# Interface edits in a nanobody against a SUI1 domain-containing protein

The target was a SUI1 domain-containing protein.

Target sequence: MSIENLKSFDPFAEADDDTGDIKKVENHIHIRIQQRNGRKSLTTVTGLPAKFDPGKILTFFRKEFACNGNKVNDEKAGEVIQLQGDQRKKVLDFLVDKKSGLGLNPDNITVHGA

Starting nanobody, numbered sequentially along the chain: QVQLQESGGGLVQAGGSLRLSCAASGTISSIDSMGWYRQAPGKQREWVAGITIDGLEFYADFVKGRFTISRDNAKNTVFLQMNSLKPEDTAVYYCNRIGLGYYGRRLPWGKGTQVTVSS

The two are predicted to dock like this:
Amino acid sequence: MSIENLKSFDPFAEADDDTGDIKKVENHIHIRIQQRNGRKSLTTVTGLPAKFDPGKILTFFRKEFACNGNKVNDEKAGEVIQLQGDQRKKVLDFLVDKKSGLGLNPDNITVHGA
Amino acid sequence: QVQLQESGGGLVQAGGSLRLSCAASGTISSIDSMGWYRQAPGKQREWVAGITIDGLEFYADFVKGRFTISRDNAKNTVFLQMNSLKPEDTAVYYCNRIGLGYYGRRLPWGKGTQVTVSS
Repeated sequence: MSIENLKSFDPFAEADDDTGDIKKVENHIHIRIQQRNGRKSLTTVTGLPAKFDPGKILTFFRKEFACNGNKVNDEKAGEVIQLQGDQRKKVLDFLVDKKSGLGLNPDNITVHGA
Repeated sequence: QVQLQESGGGLVQAGGSLRLSCAASGTISSIDSMGWYRQAPGKQREWVAGITIDGLEFYADFVKGRFTISRDNAKNTVFLQMNSLKPEDTAVYYCNRIGLGYYGRRLPWGKGTQVTVSS
């Protein structure tokens, strides 16, 4: 699957703006880990910019991470991608990779600990 | 207000190693992701590595495999072990939080620590 098929428009318009912390607050992404009874963890991804199609991203994640996943609508967070297992590193790597991923600024992404 | 102090830099030959430390004057145990940045003369500050509160490590593509980040939350300290150093790693290195959140702010930047790699 081509990375370009996951985008609605070119994200590089803001990718290398600077290391400043002010301009990019609107598109804040959260990668969380949720522990459950029964010992399976879930990785959730919220706040993906509207230019990305969460269904296509979920399909990519299932294939590339070899994991189950689901998309749910949360009243406050909107579309939430759920992935089975602790996929936080793989998700972050994809989001920030400028060559093979979305090239997003790490300062707009929070990876939460357990 | 948390203040950050970087140390451990110096002059080293290519192929050598250095271990950087970042001491915080206040608790950083509630900050999910801490990390390292670097800035070479005439270039923008760039992200190098990050680590979550539970120890999950992340690296920029250019440093993958050569650097290892760690943190000691009890001592409010973050470390960067740099191996196989190259002249292009020459920069002032800074620590700070990563992932600013909706309401997050940078901690005040420290003075940084100079790393110089000779060929």

All structures and binding outcomes described here were computed, and none was measured experimentally.

## CDR2 and CDR3

The first design carried Leu100Ser in CDR3 and ranked worse than the starting nanobody. Leu100 had rested against target Asp21 and shared a backbone hydrogen bond with target Asp107. The serine variant could not be placed reliably. Serine can make the same backbone bond, so the loss of leucine's bulk was the likelier cause.

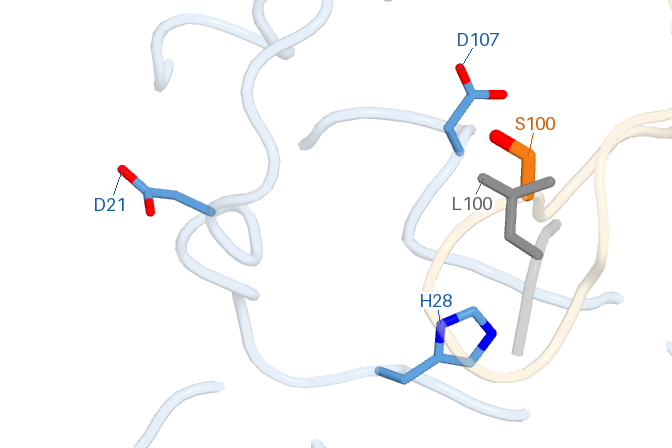
Leu100Ser, with the old side chain in gray, the new one in orange and target Asp21, His28 and Asp107 in blue. Only one of the repeated predictions is pictured each time, with dashes for its possible hydrogen bonds; a bond that most other predictions lack is treated as absent in the text.

With Leu56Thr in CDR2, predicted binding was far weaker. Leu56 had lain against target Arg88 and Lys89, whose long side chains offer nonpolar surface beneath their charged tips. No dependable binding mode emerged with threonine, which may be too short and polar to cover that surface.

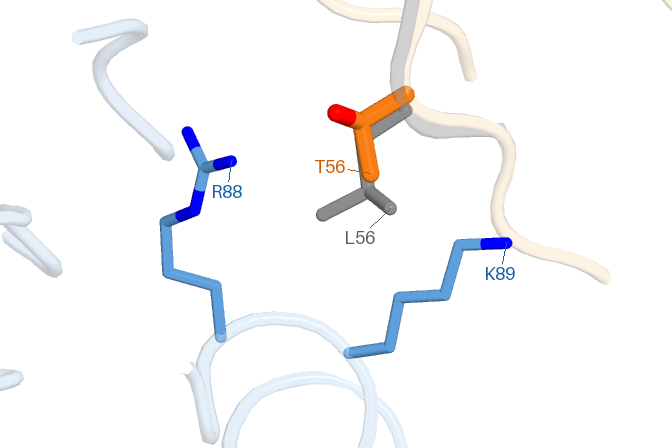
Leu56Thr beside target Arg88 and Lys89.

Pairing Thr52Ile in CDR2 with Gly99Gln in CDR3 had a strongly negative predicted effect. Thr52 had contacted target Val111, and the Gly99 backbone had hydrogen-bonded to target Thr110. Both edits added bulk, and the variant's position was uncertain. Crowding at either site was plausible.

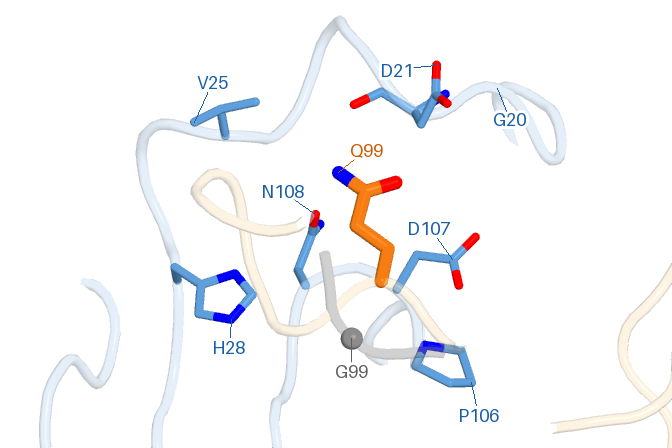
Gly99Gln, overlaid on the earlier design's pose, near target His28, Pro106 and Asp107.

The design with Thr52Asn and the CDR3 edit Tyr102Arg ranked far worse than the start. Asparagine removed the methyl group that Thr52 could offer target Val111. Arginine introduced a positive charge where Tyr102 had only grazed target Val25 and His28. The complex was poorly defined, and the two effects could not be separated.

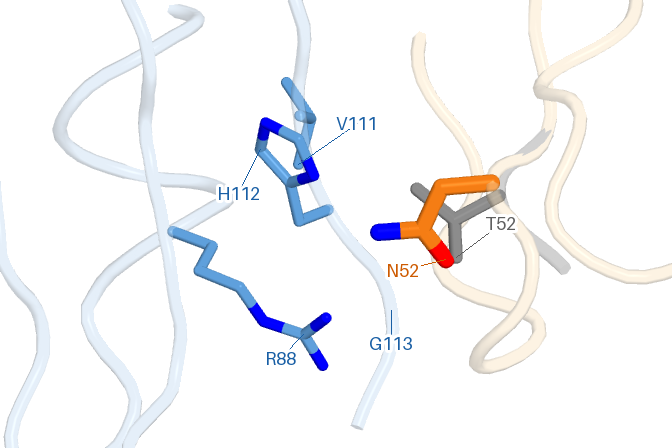
Thr52Asn, superposed on the earlier design's pose, with target Arg88, Val111, His112 and Gly113.

Ile53Phe in CDR2 weakened predicted binding. Ile53 had made only glancing contact with target Gly113, yet the phenylalanine variant had no reliable placement. So slight an original contact did not explain the result.

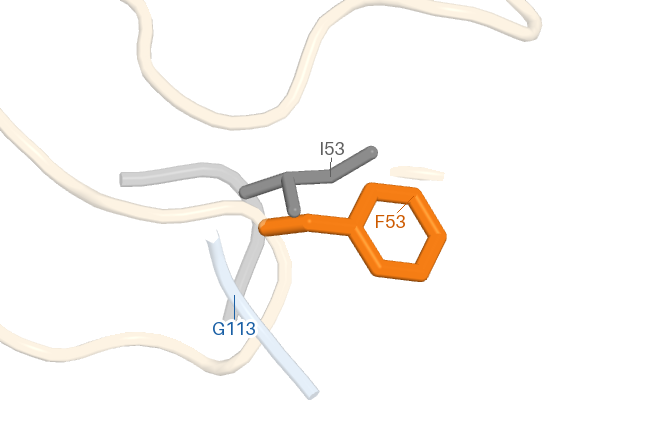
Ile53Phe next to target Gly113.

For Asp54Glu with Leu56Phe, both in CDR2, the predicted effect was large and negative. Asp54 had formed a salt bridge with target Arg88, lain against Gly113 and hydrogen-bonded to the backbone of the terminal Ala114. Glutamate kept the charge but lengthened its reach, while phenylalanine put a rigid ring where leucine had met target Arg88 and Lys89. The new arrangement was unresolved, and either edit might have spoiled a close fit.

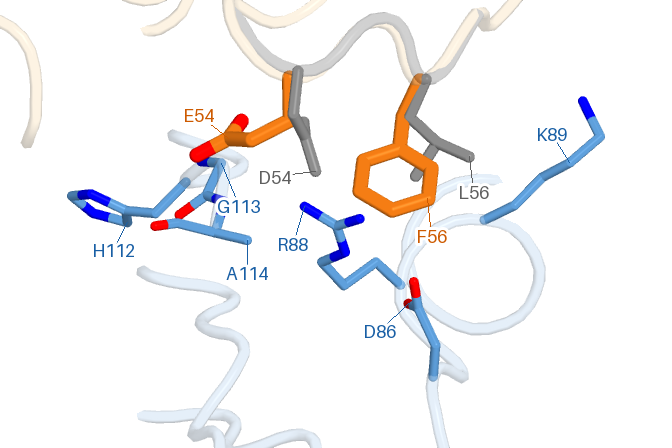
Asp54Glu and Leu56Phe, overlaid on the earlier design's pose, with target Arg88, Lys89, Gly113 and Ala114.

Tyr102Glu in CDR3 made predicted binding far stronger, and this became the best design so far. Tyrosine had brushed target Val25 and His28, whereas glutamate held no consistent contact. Elsewhere, framework Asp61 gained a hydrogen bond to the backbone of target Lys98. Local contacts did not explain the gain, although a negative charge may suit this lysine-rich target, or removing the ring may have let the nanobody settle differently.

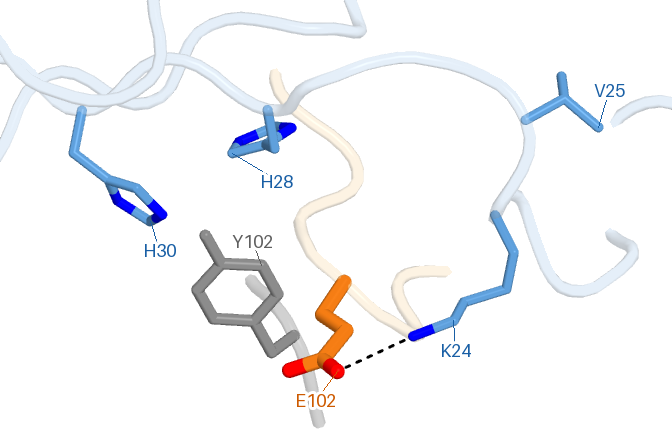
Tyr102Glu with target Lys24, Val25, His28 and His30.

## The three CDRs around target Arg88 and Thr110

Added to the Tyr102Glu design, Asp32Met in CDR1 and Gly101Ser in CDR3 ranked far worse. In that parent, Asp32 lay against target Thr110, rather than His112 as at the start, and Gly101 lightly touched target His28, Asp107 and Thr110. The double variant could not be positioned with confidence, and neither edit could be singled out.

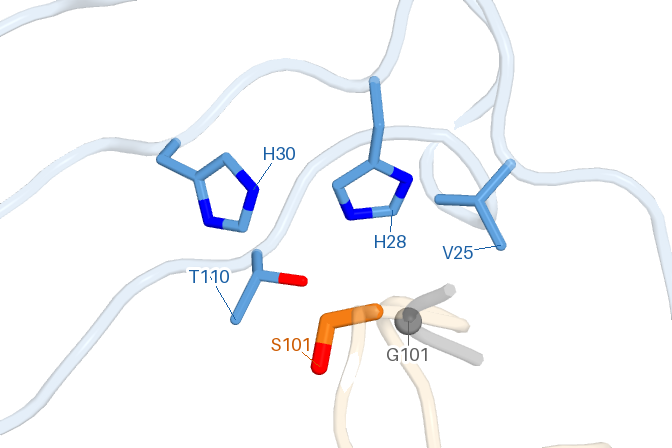
Gly101Ser near target Val25, His28, His30 and Thr110.

Leu56Gln together with Gly99Ile gave much weaker predicted binding. Leu56 had leaned on target Arg88, while Gly99 skimmed target His28, Pro106, Asp107, Ile109 and Thr110. The new contacts were undetermined. A polar amide may have replaced leucine poorly, or the branched isoleucine may have lacked room among so many neighbours.

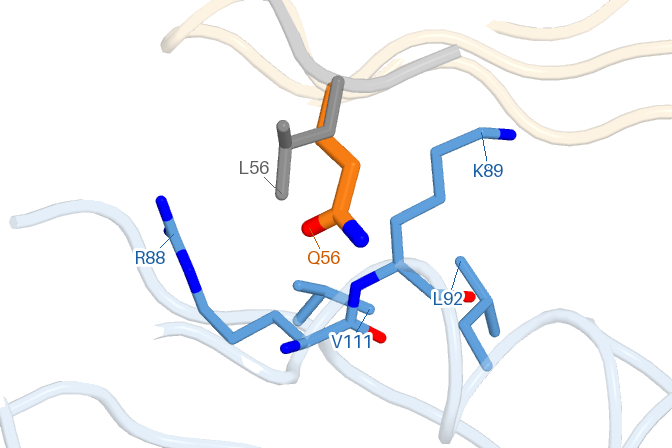
Leu56Gln, superposed on the earlier design's pose, with target Arg88, Lys89, Leu92 and Val111.

The CDR3 edits Gly99Ser and Arg106Ile had a strongly negative predicted effect. Binder Arg106 had formed a salt bridge with target Asp107, which isoleucine cannot make, and serine added a side chain where Gly99 ran close to the same target loop. No trustworthy complex resulted, and either change could have been responsible.

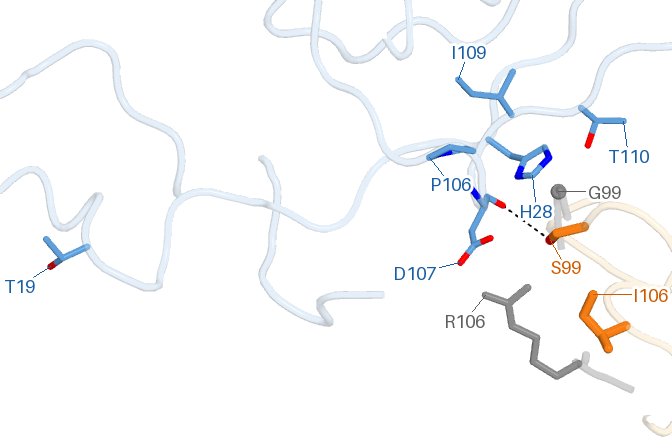
Gly99Ser and Arg106Ile with target His28, Pro106, Asp107 and Thr110.

A design combining Asp54His and Leu56Tyr ranked far worse than the best design so far. Both original residues had engaged target Arg88, Asp54 through charge and Leu56 through packing, and Asp54 also bonded to the target Ala114 backbone. The variant's orientation was uncertain. Losing the negative charge, fitting rings beside the arginine, or both could account for the drop.

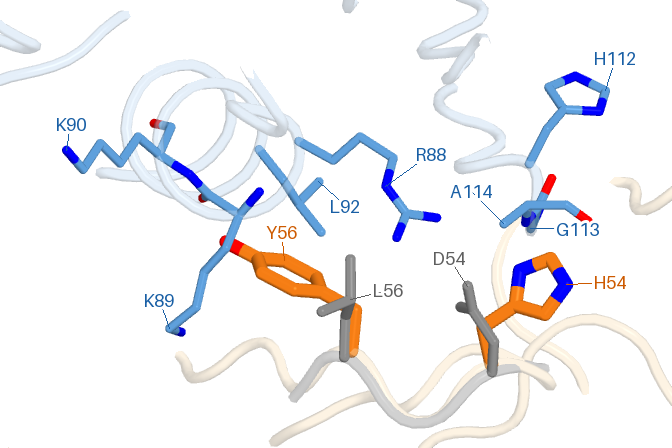
Asp54His and Leu56Tyr, overlaid on the earlier design's pose, near target Arg88, Lys89 and Ala114.

With Leu56Ala and Gly99Asp, predicted binding was far weaker. Alanine removed most of the side chain that had met target Arg88. Aspartate brought bulk and a negative charge to a position bordering target Asp107. Lost packing and charge repulsion were both reasonable explanations, but there was no dependable structure to distinguish them.

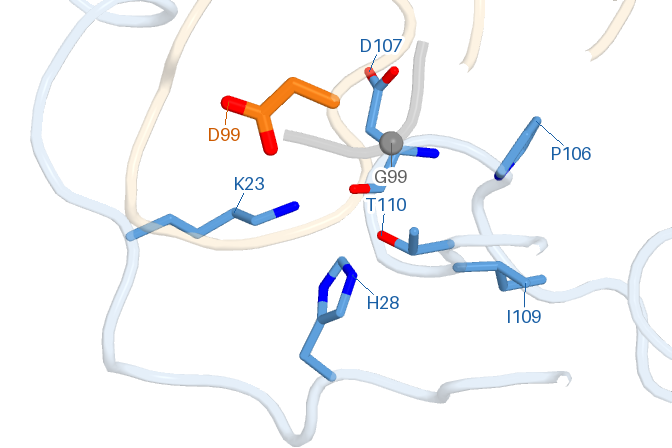
Gly99Asp, superposed on the earlier design's pose, with target His28, Pro106, Asp107 and Thr110.

Ser33Met in CDR1 together with Gly101Ser ranked better, and both were carried forward alongside Tyr102Glu. Ser33 had lacked a stable contact in the parent, whereas methionine reached target Thr110 and Val111. Ser101 settled against target His28, which glycine had only brushed. Binder Asp54 lost its hydrogen bond to the target Ala114 backbone, but the added packing apparently outweighed this. A flexible, nonpolar methionine plausibly suits the methyl groups of that target strand, although neither edit was tested alone. The result also suggested that Asp32Met was the costly partner in the earlier pairing with Gly101Ser.

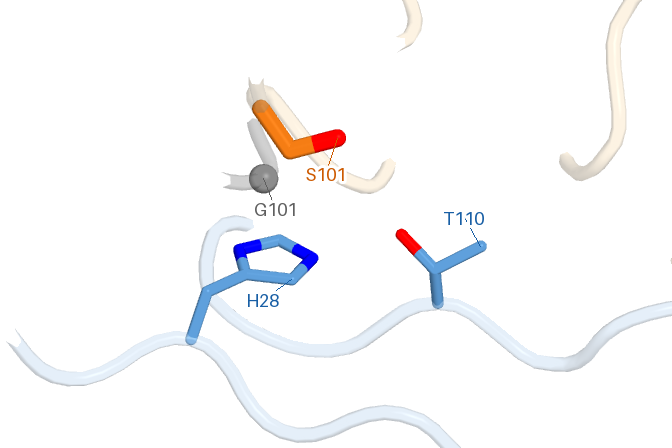
Gly101Ser beside target His28 and Thr110.

On this new background, Asp32Ile with Arg106Gln had a large negative predicted effect. Asp32 had contacted target Thr110, and Arg106 had paired with target Asp107. The variant had no well-defined binding mode. Neutral glutamine cannot keep the salt bridge, and a nonpolar residue at binder position 32 may also have contributed.

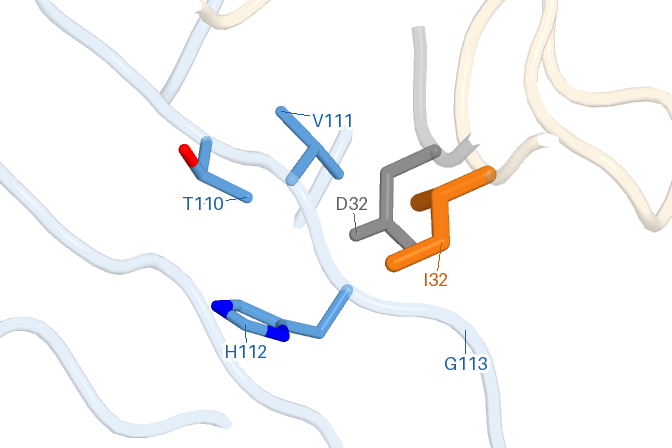
Asp32Ile with target Thr110, Val111, His112 and Gly113.

## CDR3 and the edge of CDR2

Tyr103Gly in CDR3 left predicted binding essentially unchanged, and the best design so far was retained. Tyrosine had lain against target His30 and His112, while glycine made no lasting contact. Those ring contacts seemed to contribute little, or their loss was offset by greater freedom in the loop.

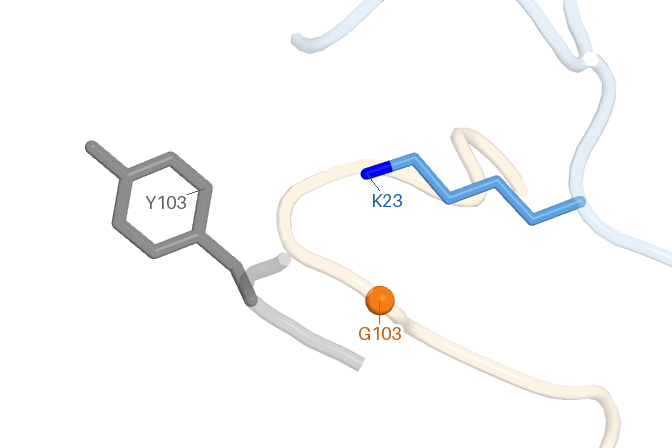
Tyr103Gly, with the old binder overlaid on the new pose, near target Lys23.

The Gly99His design ranked far worse. Histidine pressed against target Thr110, where glycine had made only light contact, but binder Leu100 lost its packing with target Asp107, and Ser101 lost its packing with target His28. A side chain here probably displaced the neighbouring part of CDR3. This reading agreed with the paired designs containing glutamine, isoleucine, serine or aspartate at position 99.

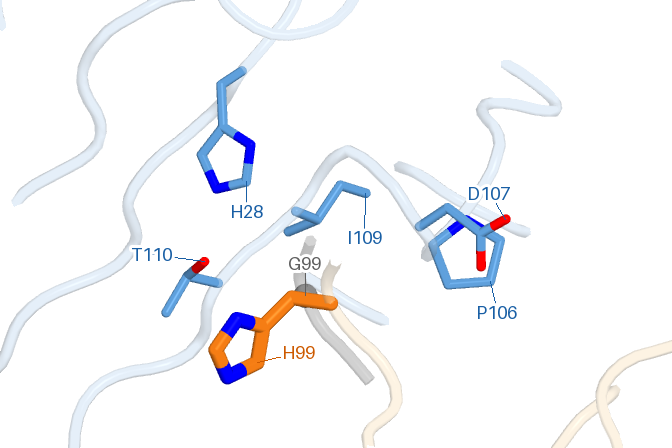
Gly99His, with the old binder superposed on the new pose, among target His28, Pro106, Asp107, Ile109 and Thr110.

Combining Tyr59Phe in CDR2 with Tyr103Gly strengthened predicted binding, and both edits were kept. Tyr59 had no persistent contact, whereas phenylalanine just reached target Val96. Gly103 again gave up the contacts with target His30 and His112, and binder Asp54 regained its hydrogen bond to the target Ala114 backbone. Because Tyr103Gly alone had been neutral, the gain pointed to Tyr59Phe, by itself or in concert with the glycine. Removing the hydroxyl may have eased the ring's approach to the nonpolar valine.

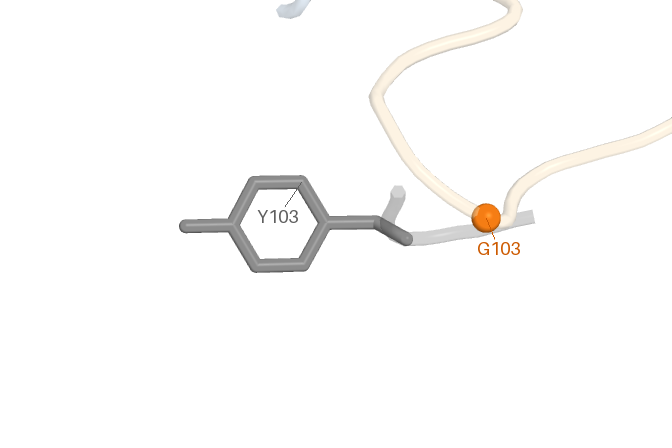
Tyr103Gly, with the old binder overlaid on the new pose and no target residue close enough to be drawn.

## The whole interface

The best design overall carried Ser33Met, Tyr59Phe, Gly101Ser, Tyr102Glu and Tyr103Gly. It ranked far better than the starting nanobody, and its interface was predicted with confidence.

Final sequence: QVQLQESGGGLVQAGGSLRLSCAASGTISSIDMMGWYRQAPGKQREWVAGITIDGLEFFADFVKGRFTISRDNAKNTVFLQMNSLKPEDTAVYYCNRIGLSEGGRRLPWGKGTQVTVSS

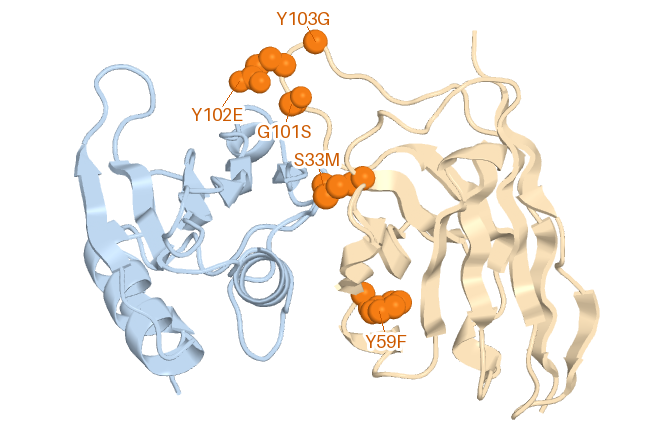
The final complex, with the target in pale blue, the binder in pale orange and side chains that differ from the start as orange spheres.

The predictions favored a binder with charged anchors on both CDR2 and CDR3. Asp54 paired with target Arg88 and bonded to the target's C-terminal backbone. Arg106 paired with target Asp107, which also hydrogen-bonded to framework Tyr37 and the Leu100 backbone. Designs replacing either anchor, or binder Asp32, ranked far worse, although each carried a second edit.

Around these anchors, the favored side chains offered well-fitted, mostly nonpolar surface. Leu56 covered target Arg88 and Lys89, Phe58 met target Leu92, and Trp47 and Ile98 met target Pro106. Asp32, Met33 and Thr52 lined the target's Thr110–Val111 strand. Among the polar contacts, a small Ser101 rested on target His28, and framework Asp61 bonded to the backbone of target Lys98 and Lys99.

The predictions also preferred glutamate to tyrosine at binder position 102, despite its lack of a stable contact, and phenylalanine at 59 in the company of Gly103. They argued against shortening Leu56 or Leu100 to small polar residues, against phenylalanine in place of Ile53, and against adding a side chain at Gly99, where CDR3 appeared to need room to lie close to the target.